Student: A tyrosine on one helix of the target, a bacterial globin domain-containing protein, sits against two heavy-chain side chains of our starting antibody Fv.
The target sequence is: MTDENLVFQSYGRCCAKPEFFDDFYRTFLASSPEVAEKFTHTDMVAQKQLLRAGILNLVLYARGLPPTKLQALAESHSRHRLDIKPHLYTYWVNALLDTIRRHDPEMDEAGIRAWDRVLTKGVEVIRGGY
The starting Fv, numbered sequentially along each chain, is: VH: QVQLVQSGAEVKKPGSSVKVSCKASGGTFSNYAISWVRQAPGQGLEWMGGIRRIYGTTNYAQKFQGRVTITADESTSTAYMELSSLRSEDTAVYYCARGLGAAFELAFWGQGTLVTVSS VL: DIQMTQSPSSLSASVGDRVTITCRASQSILGNLNWYQQKPGKAPKLLIYAADVLQSGVPSRFSGSGSGTDFTLTISSLQPEDFATYYCQQFTYLSSTFGQGTKVEIK

The predicted pose of the binder on its target:
């Protein structure tokens, strides 16, 4: 199975878990005081919806979508609300992989490496637009 | 002020176990990752494992899987590392280290505990 | 576990020299790389985290760069207190691995 298909199916399983995005943010905010400080006044309901769409766009980029959609989403997201500085994407990726491992019952080492490759590709595009 | 204070040096026989303690101060104990790292004489650093109480997870390096147990007592803000079936090559200084948060960058280090394994 | 290879294993340099130490990961780790300094008989000290972020209290002559698999620690002008052993460390969602170390000695 290709990385993009494996990740797409995995994301579907994660989204079916109602606590997935809450648990991601708990994990992410705990990873570093710098991250926690960034999100002190954030509307978490709106932020989770943006995250759901953002991850979907990373997955679809890996499946062949043009990067312009991803760049537009990342640019709006980064500059207006999250302002996620480039070095914070390291914590973001690690927190997401950790959360996926805990919530996807079919997840294994090969699947996590597939996610890592997909996320790395998309994150490099998003970091470039900061 | 963050401080990590470890238990004292130990001399052990091959085949036995050692349990090293690490008392942490400064901040809420359960919010931070605690790692154990060892260093044999004249050798490099080896990450042995870490505990993240906020997630209820403990992770071990492959090399130590099955021989190391890392635990924590939140009421005393103390982490423990137990290494079993000791061999002479386990002679090392054992460090505990704390992250900036629940990740594994090791910002604060204990003073180290020398464990000597000799017959 | 991800393998971390440091280069060189040792080097000799003079005060004022620019020193470059490299670290290669066996697979992409994005910017999940930290650098530590260790002096004999002392615990390691965190210098740089997330590949390029300087830890509080660390002099600005230290810098980090890289992403993916190739990372570099640079000391722009070596000082007497910088003679030490340097380690890279990757961290993941599961575990961490150190490089084998680079000893920086006085020429």
């Amino acid at each position: 199975m290709t990385d993009e298909n494996l990740v797409f199916q995995s994301y579907g399983r994660c989204c079916a878990k109602p606590e997935f995005f809450d648990d991601f943010y708990r994990t992410f905010l705990a990873s570093s005081p710098e991250v926690a400080e960034k999100f002190t006044h954030t509307d978490m309901v709106a932020q989770k919806q943006l995250l759901r769409a953002g991850i979907l766009n990373l997955v679809l980029y890996a499946r062949g979508l043009p990067p312009t959609k991803l760049q537009a989403l990342a640019e709006s997201h980064s500059r207006h609300r999250l302002d996620i500085k480039p070095h914070l994407y390291t914590y973001w990726v690690n927190a997401l992989l950790d959360t996926i491992r805990r919530h996807d019952p079919e997840m294994d080492e090969a699947g996590i490496r597939a996610w890592d490759r997909v996320l790395t590709k998309g994150v490099e595009v998003i970091r470039g637009g900061y | 002020q963050v401080q990590l204070v470890q238990s004292g040096a130990e001399v052990k026989k091959p085949g036995s176990s050692v349990k090293v303690s690490c008392k942490a101060s400064g901040g809420t104990f359960s919010n931070y990752a605690i790692s154990w790292v060892r260093q044999a004489p004249g050798q490099g650093l080896e990450w042995m494992g870490g505990i993240r109480r906020i997630y209820g997870t403990t992770n071990y390096a492959q090399k130590f899987q099955g021989r190391v147990t890392i635990t924590a007592d939140e009421s005393t803000s103390t982490a423990y590392m137990e290494l079993s079936s000791l061999r002479s090559e386990d002679t090392a200084v054992y460090y505990c280290a704390r992250g900036l948060g629940a990740a594994f960058e090791l910002a604060f280090w204990g003073q180290g505990t020398l464990v000597t394994v000799s017959s | 576990d991800i393998q971390m290879t440091q280069s060189p294993s040792s080097l000799s340099a003079s005060v004022g020299d620019r020193v470059t130490i490299t670290c290669r990961a066996s697979q992409s780790i994005l910017g999940n790389l930290n650098w530590y300094q260790q002096k004999p008989g002392k615990a390691p000290k965190l210098l740089i985290y997330a590949a390029d972020v300087l830890q509080s209290g660390v002099p600005s002559r230290f810098s980090g760069s890289g992403s993916g698999t190739d990372f570099t620690l640079t000391i722009s002008s070596l000082q007497p207190e910088d003679f030490a052993t340097y380690y890279c460390q990757q961290f993941t969602y599961l575990s961490s691995t150190f490089g084998q170390g680079t000893k920086v000695e006085i020429k």

Tutor: That tyrosine is the target's Y91. Every structure and binding effect here is computed, not measured.

Student: Is heavy-chain A102N/E105P with light-chain Y93L tolerated without loss of affinity?

Tutor: No, predicted affinity falls sharply. Heavy-chain A102 and E105 originally rest on target A30 and Y91, and light-chain Y93 on target L97, D98 and I112. The candidate has no reliable placement, so the culprit is unclear.

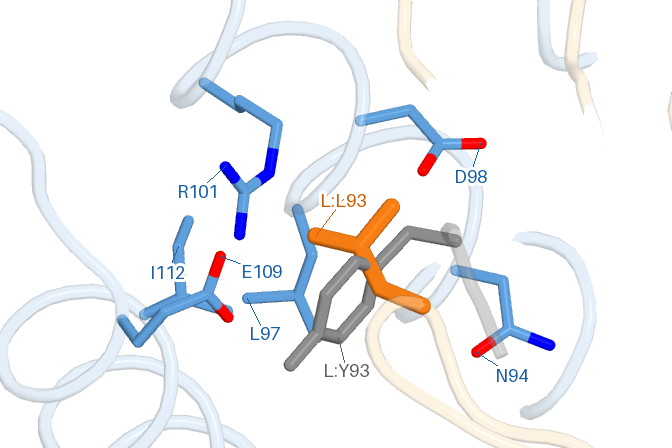
Light-chain Y93L near target L97, D98 and I112, with the old side chain gray, the new orange and target residues blue. In every panel, a dashed line is a polar contact in that particular model; the text follows the consensus of the predictions, so the two can differ.

Student: Can you tell me whether heavy-chain R52T/Y55P with light-chain D52I damages the interface?

Tutor: Yes, binding likely suffers, and the pose becomes uncertain. Heavy-chain R52 forms a salt bridge with target D98, and heavy-chain Y55 hydrogen-bonds to the backbone of target T27. Threonine lacks the charge and proline the hydroxyl, which may explain it.

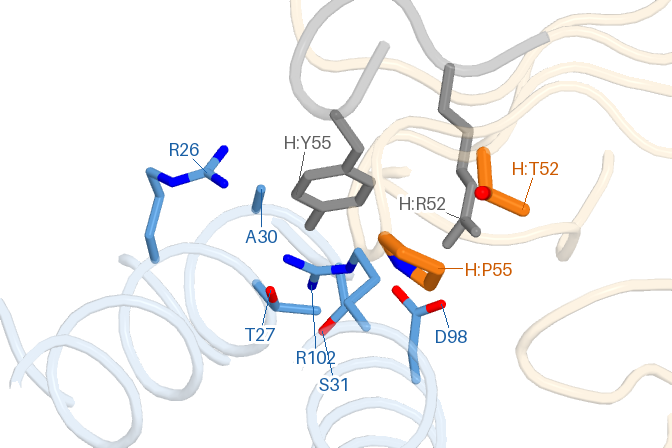
Heavy-chain R52T/Y55P, overlaid on the parent pose, near target T27 and D98.

Student: Is light-chain Y49W likely to harm binding?

Tutor: Yes, it is likely harmful. This framework tyrosine only grazes target E34 and Y91. Tryptophan may be too bulky there, but no dependable pose shows why.

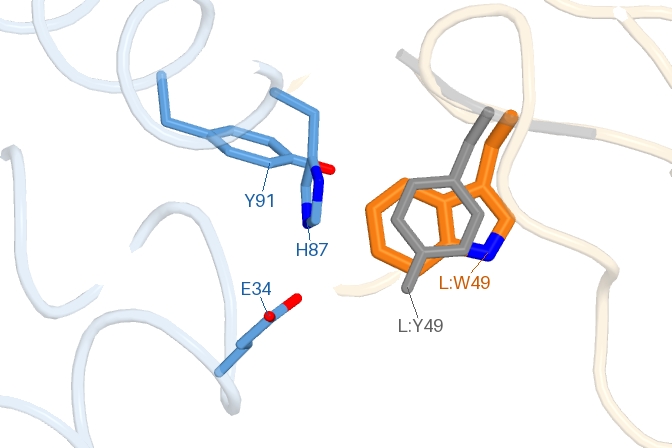
Light-chain Y49W near target E34, H87 and Y91.

Student: Is heavy-chain I54V with light-chain G31D/Y93M tolerated?

Tutor: No, predicted affinity drops, and the placement is unresolved. The first two positions hardly meet the target, so losing light-chain Y93's ring against target L97 and I112 is a plausible, unproven cause.

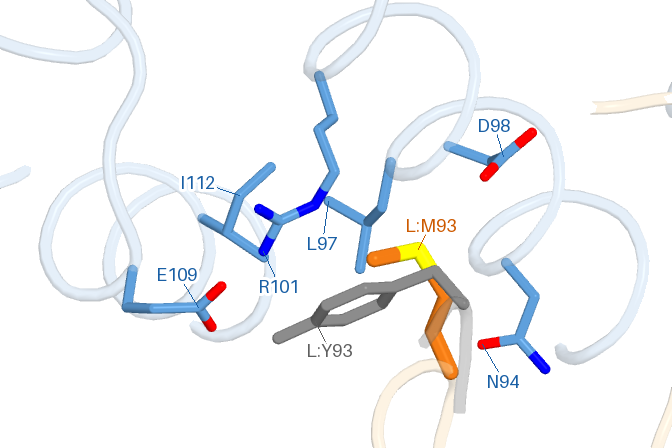
Light-chain Y93M near target L97, D98 and I112.

Student: Does heavy-chain L100R with light-chain N32I/L94F damage the interface?

Tutor: No, it likely benefits binding greatly, and this becomes the parent sequence. In CDR-H3, L100 merely brushes target P33, whereas arginine forms a salt bridge with target E34. Light-chain I32 gives up a hydrogen bond to target N94 but still packs against target T90. Light-chain F94 trades leucine's contact with target E109 for target I112, R113 and D116. Charge pairing and a broader nonpolar surface may both help, though I cannot divide the credit.

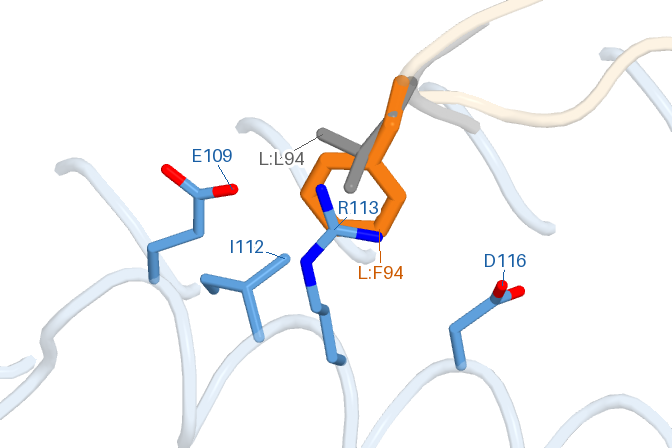
Light-chain L94F near target I112, R113 and D116, with the old binder overlaid on the new pose.

Student: Is light-chain I29N/Y93R/F94E likely to be harmful?

Tutor: Yes, likely very harmful, with no trustworthy pose. Light-chain I29 is peripheral, but its CDR-L3 aromatics cover target L97 and I112, with the tyrosine hydrogen-bonding to target D98 and R101. Charged replacements probably suit that partly greasy patch poorly.

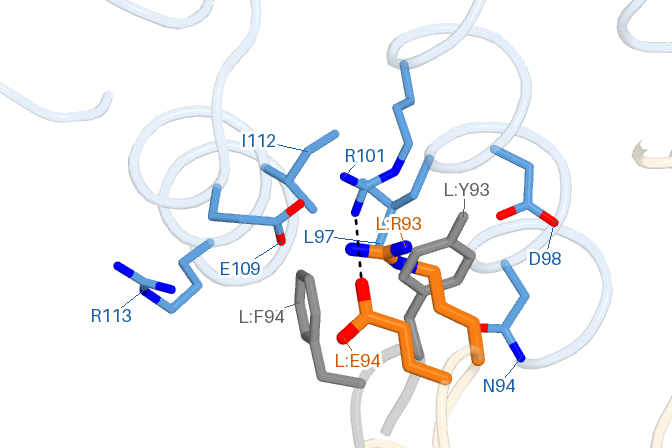
Light-chain Y93R/F94E near target L97, R101, I112 and R113.

Student: Does affinity survive heavy-chain R52S/Y55H with light-chain G31N?

Tutor: No, the predicted loss is large. Heavy-chain Y55 lies against target T27, N94, A95 and D98, while the other two positions make only glancing contact. Without a settled pose, the contacts cannot single out a cause.

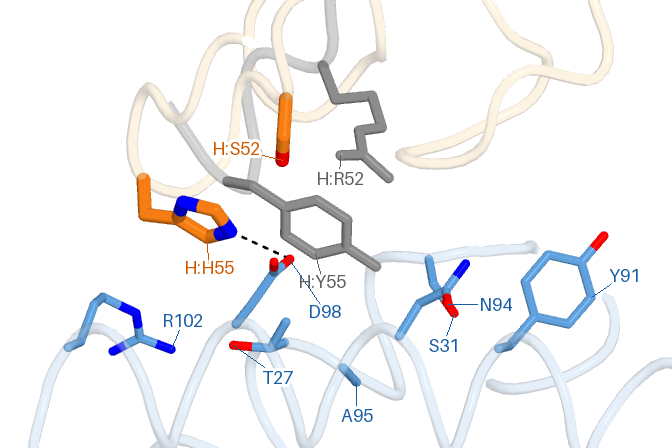
Heavy-chain R52S/Y55H near target T27, N94 and D98.

Student: Can you tell me whether heavy-chain Y55F with light-chain Y93L/F94L damages the interface?

Tutor: Yes, binding likely suffers badly. The pose shifts, and heavy-chain F55 packs only against target R26 and T27. Light-chain L93 loses tyrosine's hydrogen bonds, and neither leucine reaches target I112. Uncovering that patch may outweigh a regained salt bridge between heavy-chain R52 and target D98.

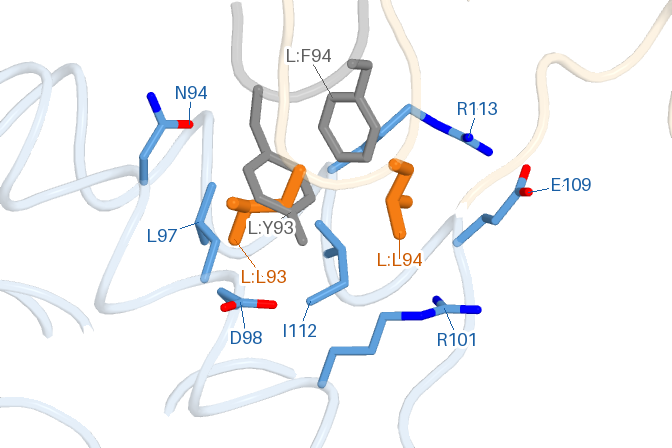
Light-chain Y93L/F94L near target L97, D98, R101 and I112.

Student: Is light-chain G31N alone likely to be harmful?

Tutor: No, likely neutral, so the parent sequence stays. Glycine skims target E124 and R127, while asparagine hydrogen-bonds to that arginine without evident gain. This suggests the earlier loss involving G31N owes more to heavy-chain R52S/Y55H.

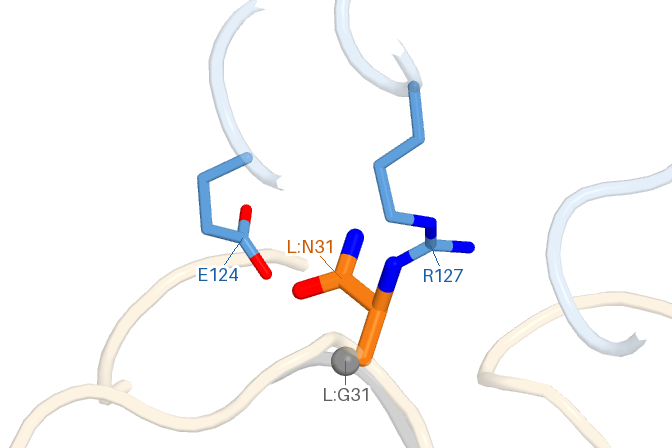
Light-chain G31N near target E124 and R127.

Student: Is heavy-chain Y55G/A102G with light-chain T92S tolerated?

Tutor: Yes, with predicted affinity about unchanged, though it is not carried forward. Heavy-chain G102 keeps the backbone hydrogen bond to target S31, and light-chain S92 loses only a faint contact. The heavy-chain tyrosine's packing disappears, but heavy-chain R52 and T57 engage target D98, perhaps compensating.

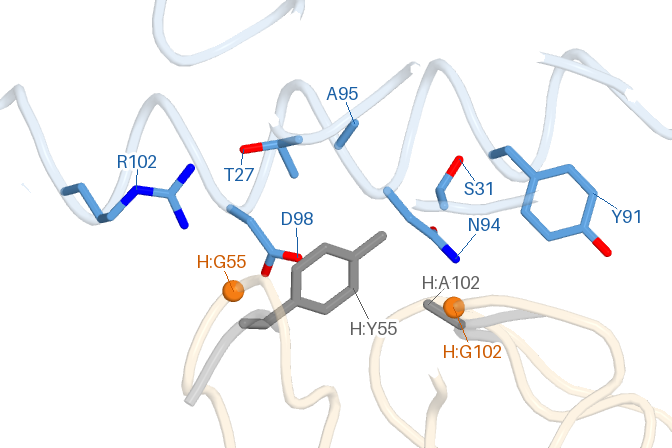
Heavy-chain Y55G/A102G near target T27, S31 and D98.

Student: Does light-chain S95T damage the interface?

Tutor: Yes, binding likely suffers. Neither side chain steadily touches the target. Heavy-chain I54 loses its packing against target S31, but the contacts offer no clear explanation.

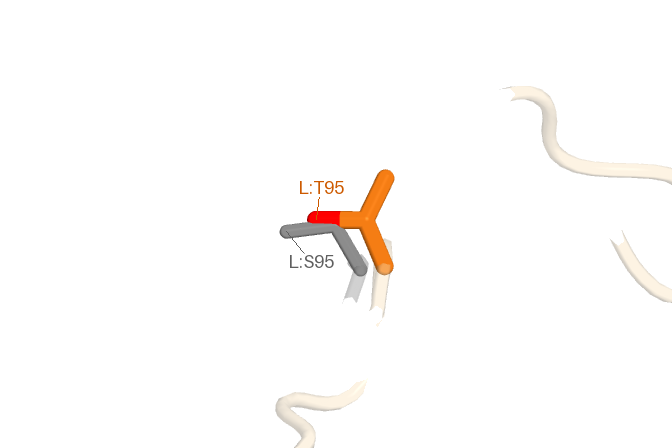
Light-chain S95T, with no target residue close enough to draw.

Student: Is heavy-chain I54W/G101L with light-chain Y93P likely to be harmful?

Tutor: Yes, likely very harmful, and no convincing pose emerges. Both heavy-chain edits add bulk beside target S31, while proline removes the light-chain tyrosine's ring and hydroxyl. Any of them could contribute.

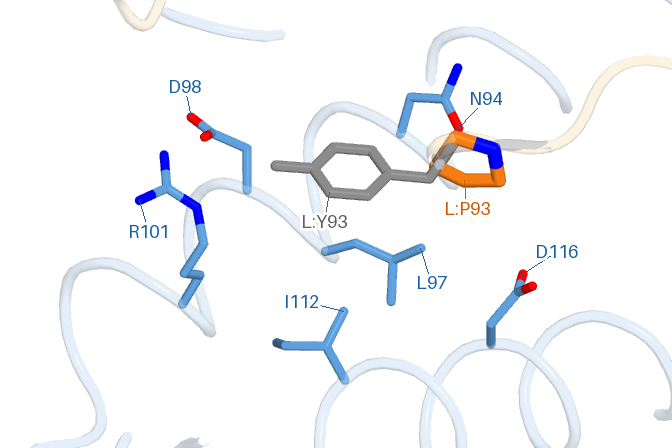
Light-chain Y93P, overlaid on the parent pose, near target L97, D98 and R101.

Student: Is heavy-chain G101L tolerated by itself?

Tutor: No, predicted affinity falls steeply. Glycine sits lightly by target S31, S32 and Y91. Leucine presses against target A30 through P33, the pose shifts, and heavy-chain A102 loses its backbone hydrogen bond to target S31. There seems to be too little room.

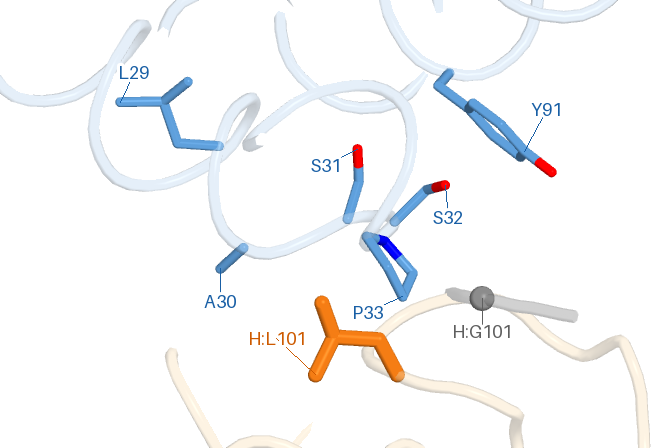
Heavy-chain G101L near target A30, S31, S32 and P33.

Student: Can you tell me whether heavy-chain E105I with light-chain G31M/F94Y damages the interface?

Tutor: Yes, binding likely suffers greatly. Isoleucine cannot keep heavy-chain E105's hydrogen bond to target Y91. Light-chain M31 gains packing against target R127, but light-chain Y94 loses target D116, and light-chain I32 leaves target T90. These losses may add up.

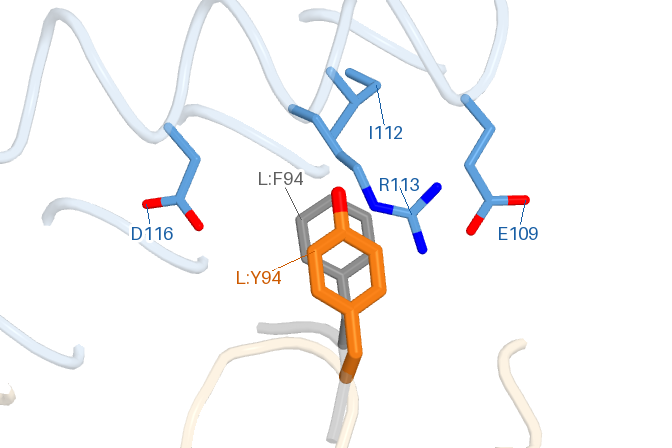
Light-chain F94Y near target I112, R113 and D116.

Student: Is heavy-chain Y55N likely to be harmful?

Tutor: No, likely beneficial, and it joins the parent sequence. Where tyrosine mostly packs, asparagine hydrogen-bonds to target R26, T27 and D98 and rests against target R102. The pose shifts, and heavy-chain I54 moves from target S31 to R26 and T27. A compact amide apparently suits these polar neighbours.

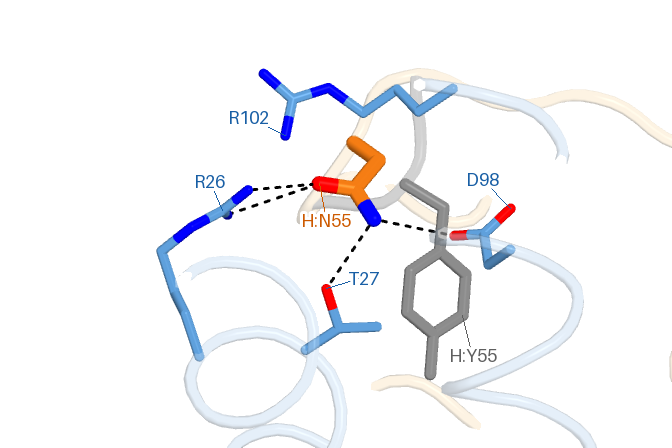
Heavy-chain Y55N near target R26, T27, D98 and R102, with the old binder overlaid on the new pose.

Student: Which design comes out best?

Tutor: The one with heavy-chain Y55N/L100R and light-chain N32I/L94F. Its predicted binding is far better than the start's, with moderate confidence in the interface.
Its sequence is: VH: QVQLVQSGAEVKKPGSSVKVSCKASGGTFSNYAISWVRQAPGQGLEWMGGIRRINGTTNYAQKFQGRVTITADESTSTAYMELSSLRSEDTAVYYCARGRGAAFELAFWGQGTLVTVSS VL: DIQMTQSPSSLSASVGDRVTITCRASQSILGILNWYQQKPGKAPKLLIYAADVLQSGVPSRFSGSGSGTDFTLTISSLQPEDFATYYCQQFTYFSSTFGQGTKVEIK

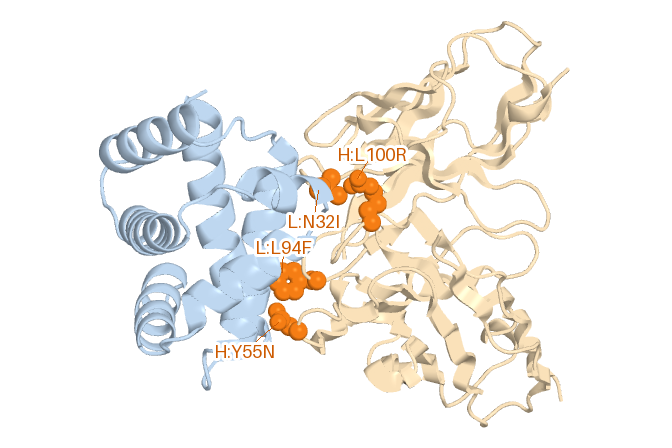
The final complex, with the target pale blue, the binder pale orange and changed side chains as orange spheres.

Student: What does this target want from a binder?

Tutor: The predictions favor heavy-chain N55, a small hydrogen-bonding side chain, among target R26, T27 and D98. They also favor heavy-chain R100 opposite target E34, heavy-chain E105 bonding to target Y91, and nonpolar light-chain I32 against target H87, T90 and Y91. Aromatic light-chain Y93 and F94 cover the target's L97 and I112 patch. These last five are judged only in combinations.

The predictions disfavor leucine at heavy-chain 101, where CDR-H3 runs close to the target, as well as light-chain Y49W and S95T. Every candidate replacing light-chain Y93 also fares worse, always alongside other edits, so keeping that tyrosine is the safer choice.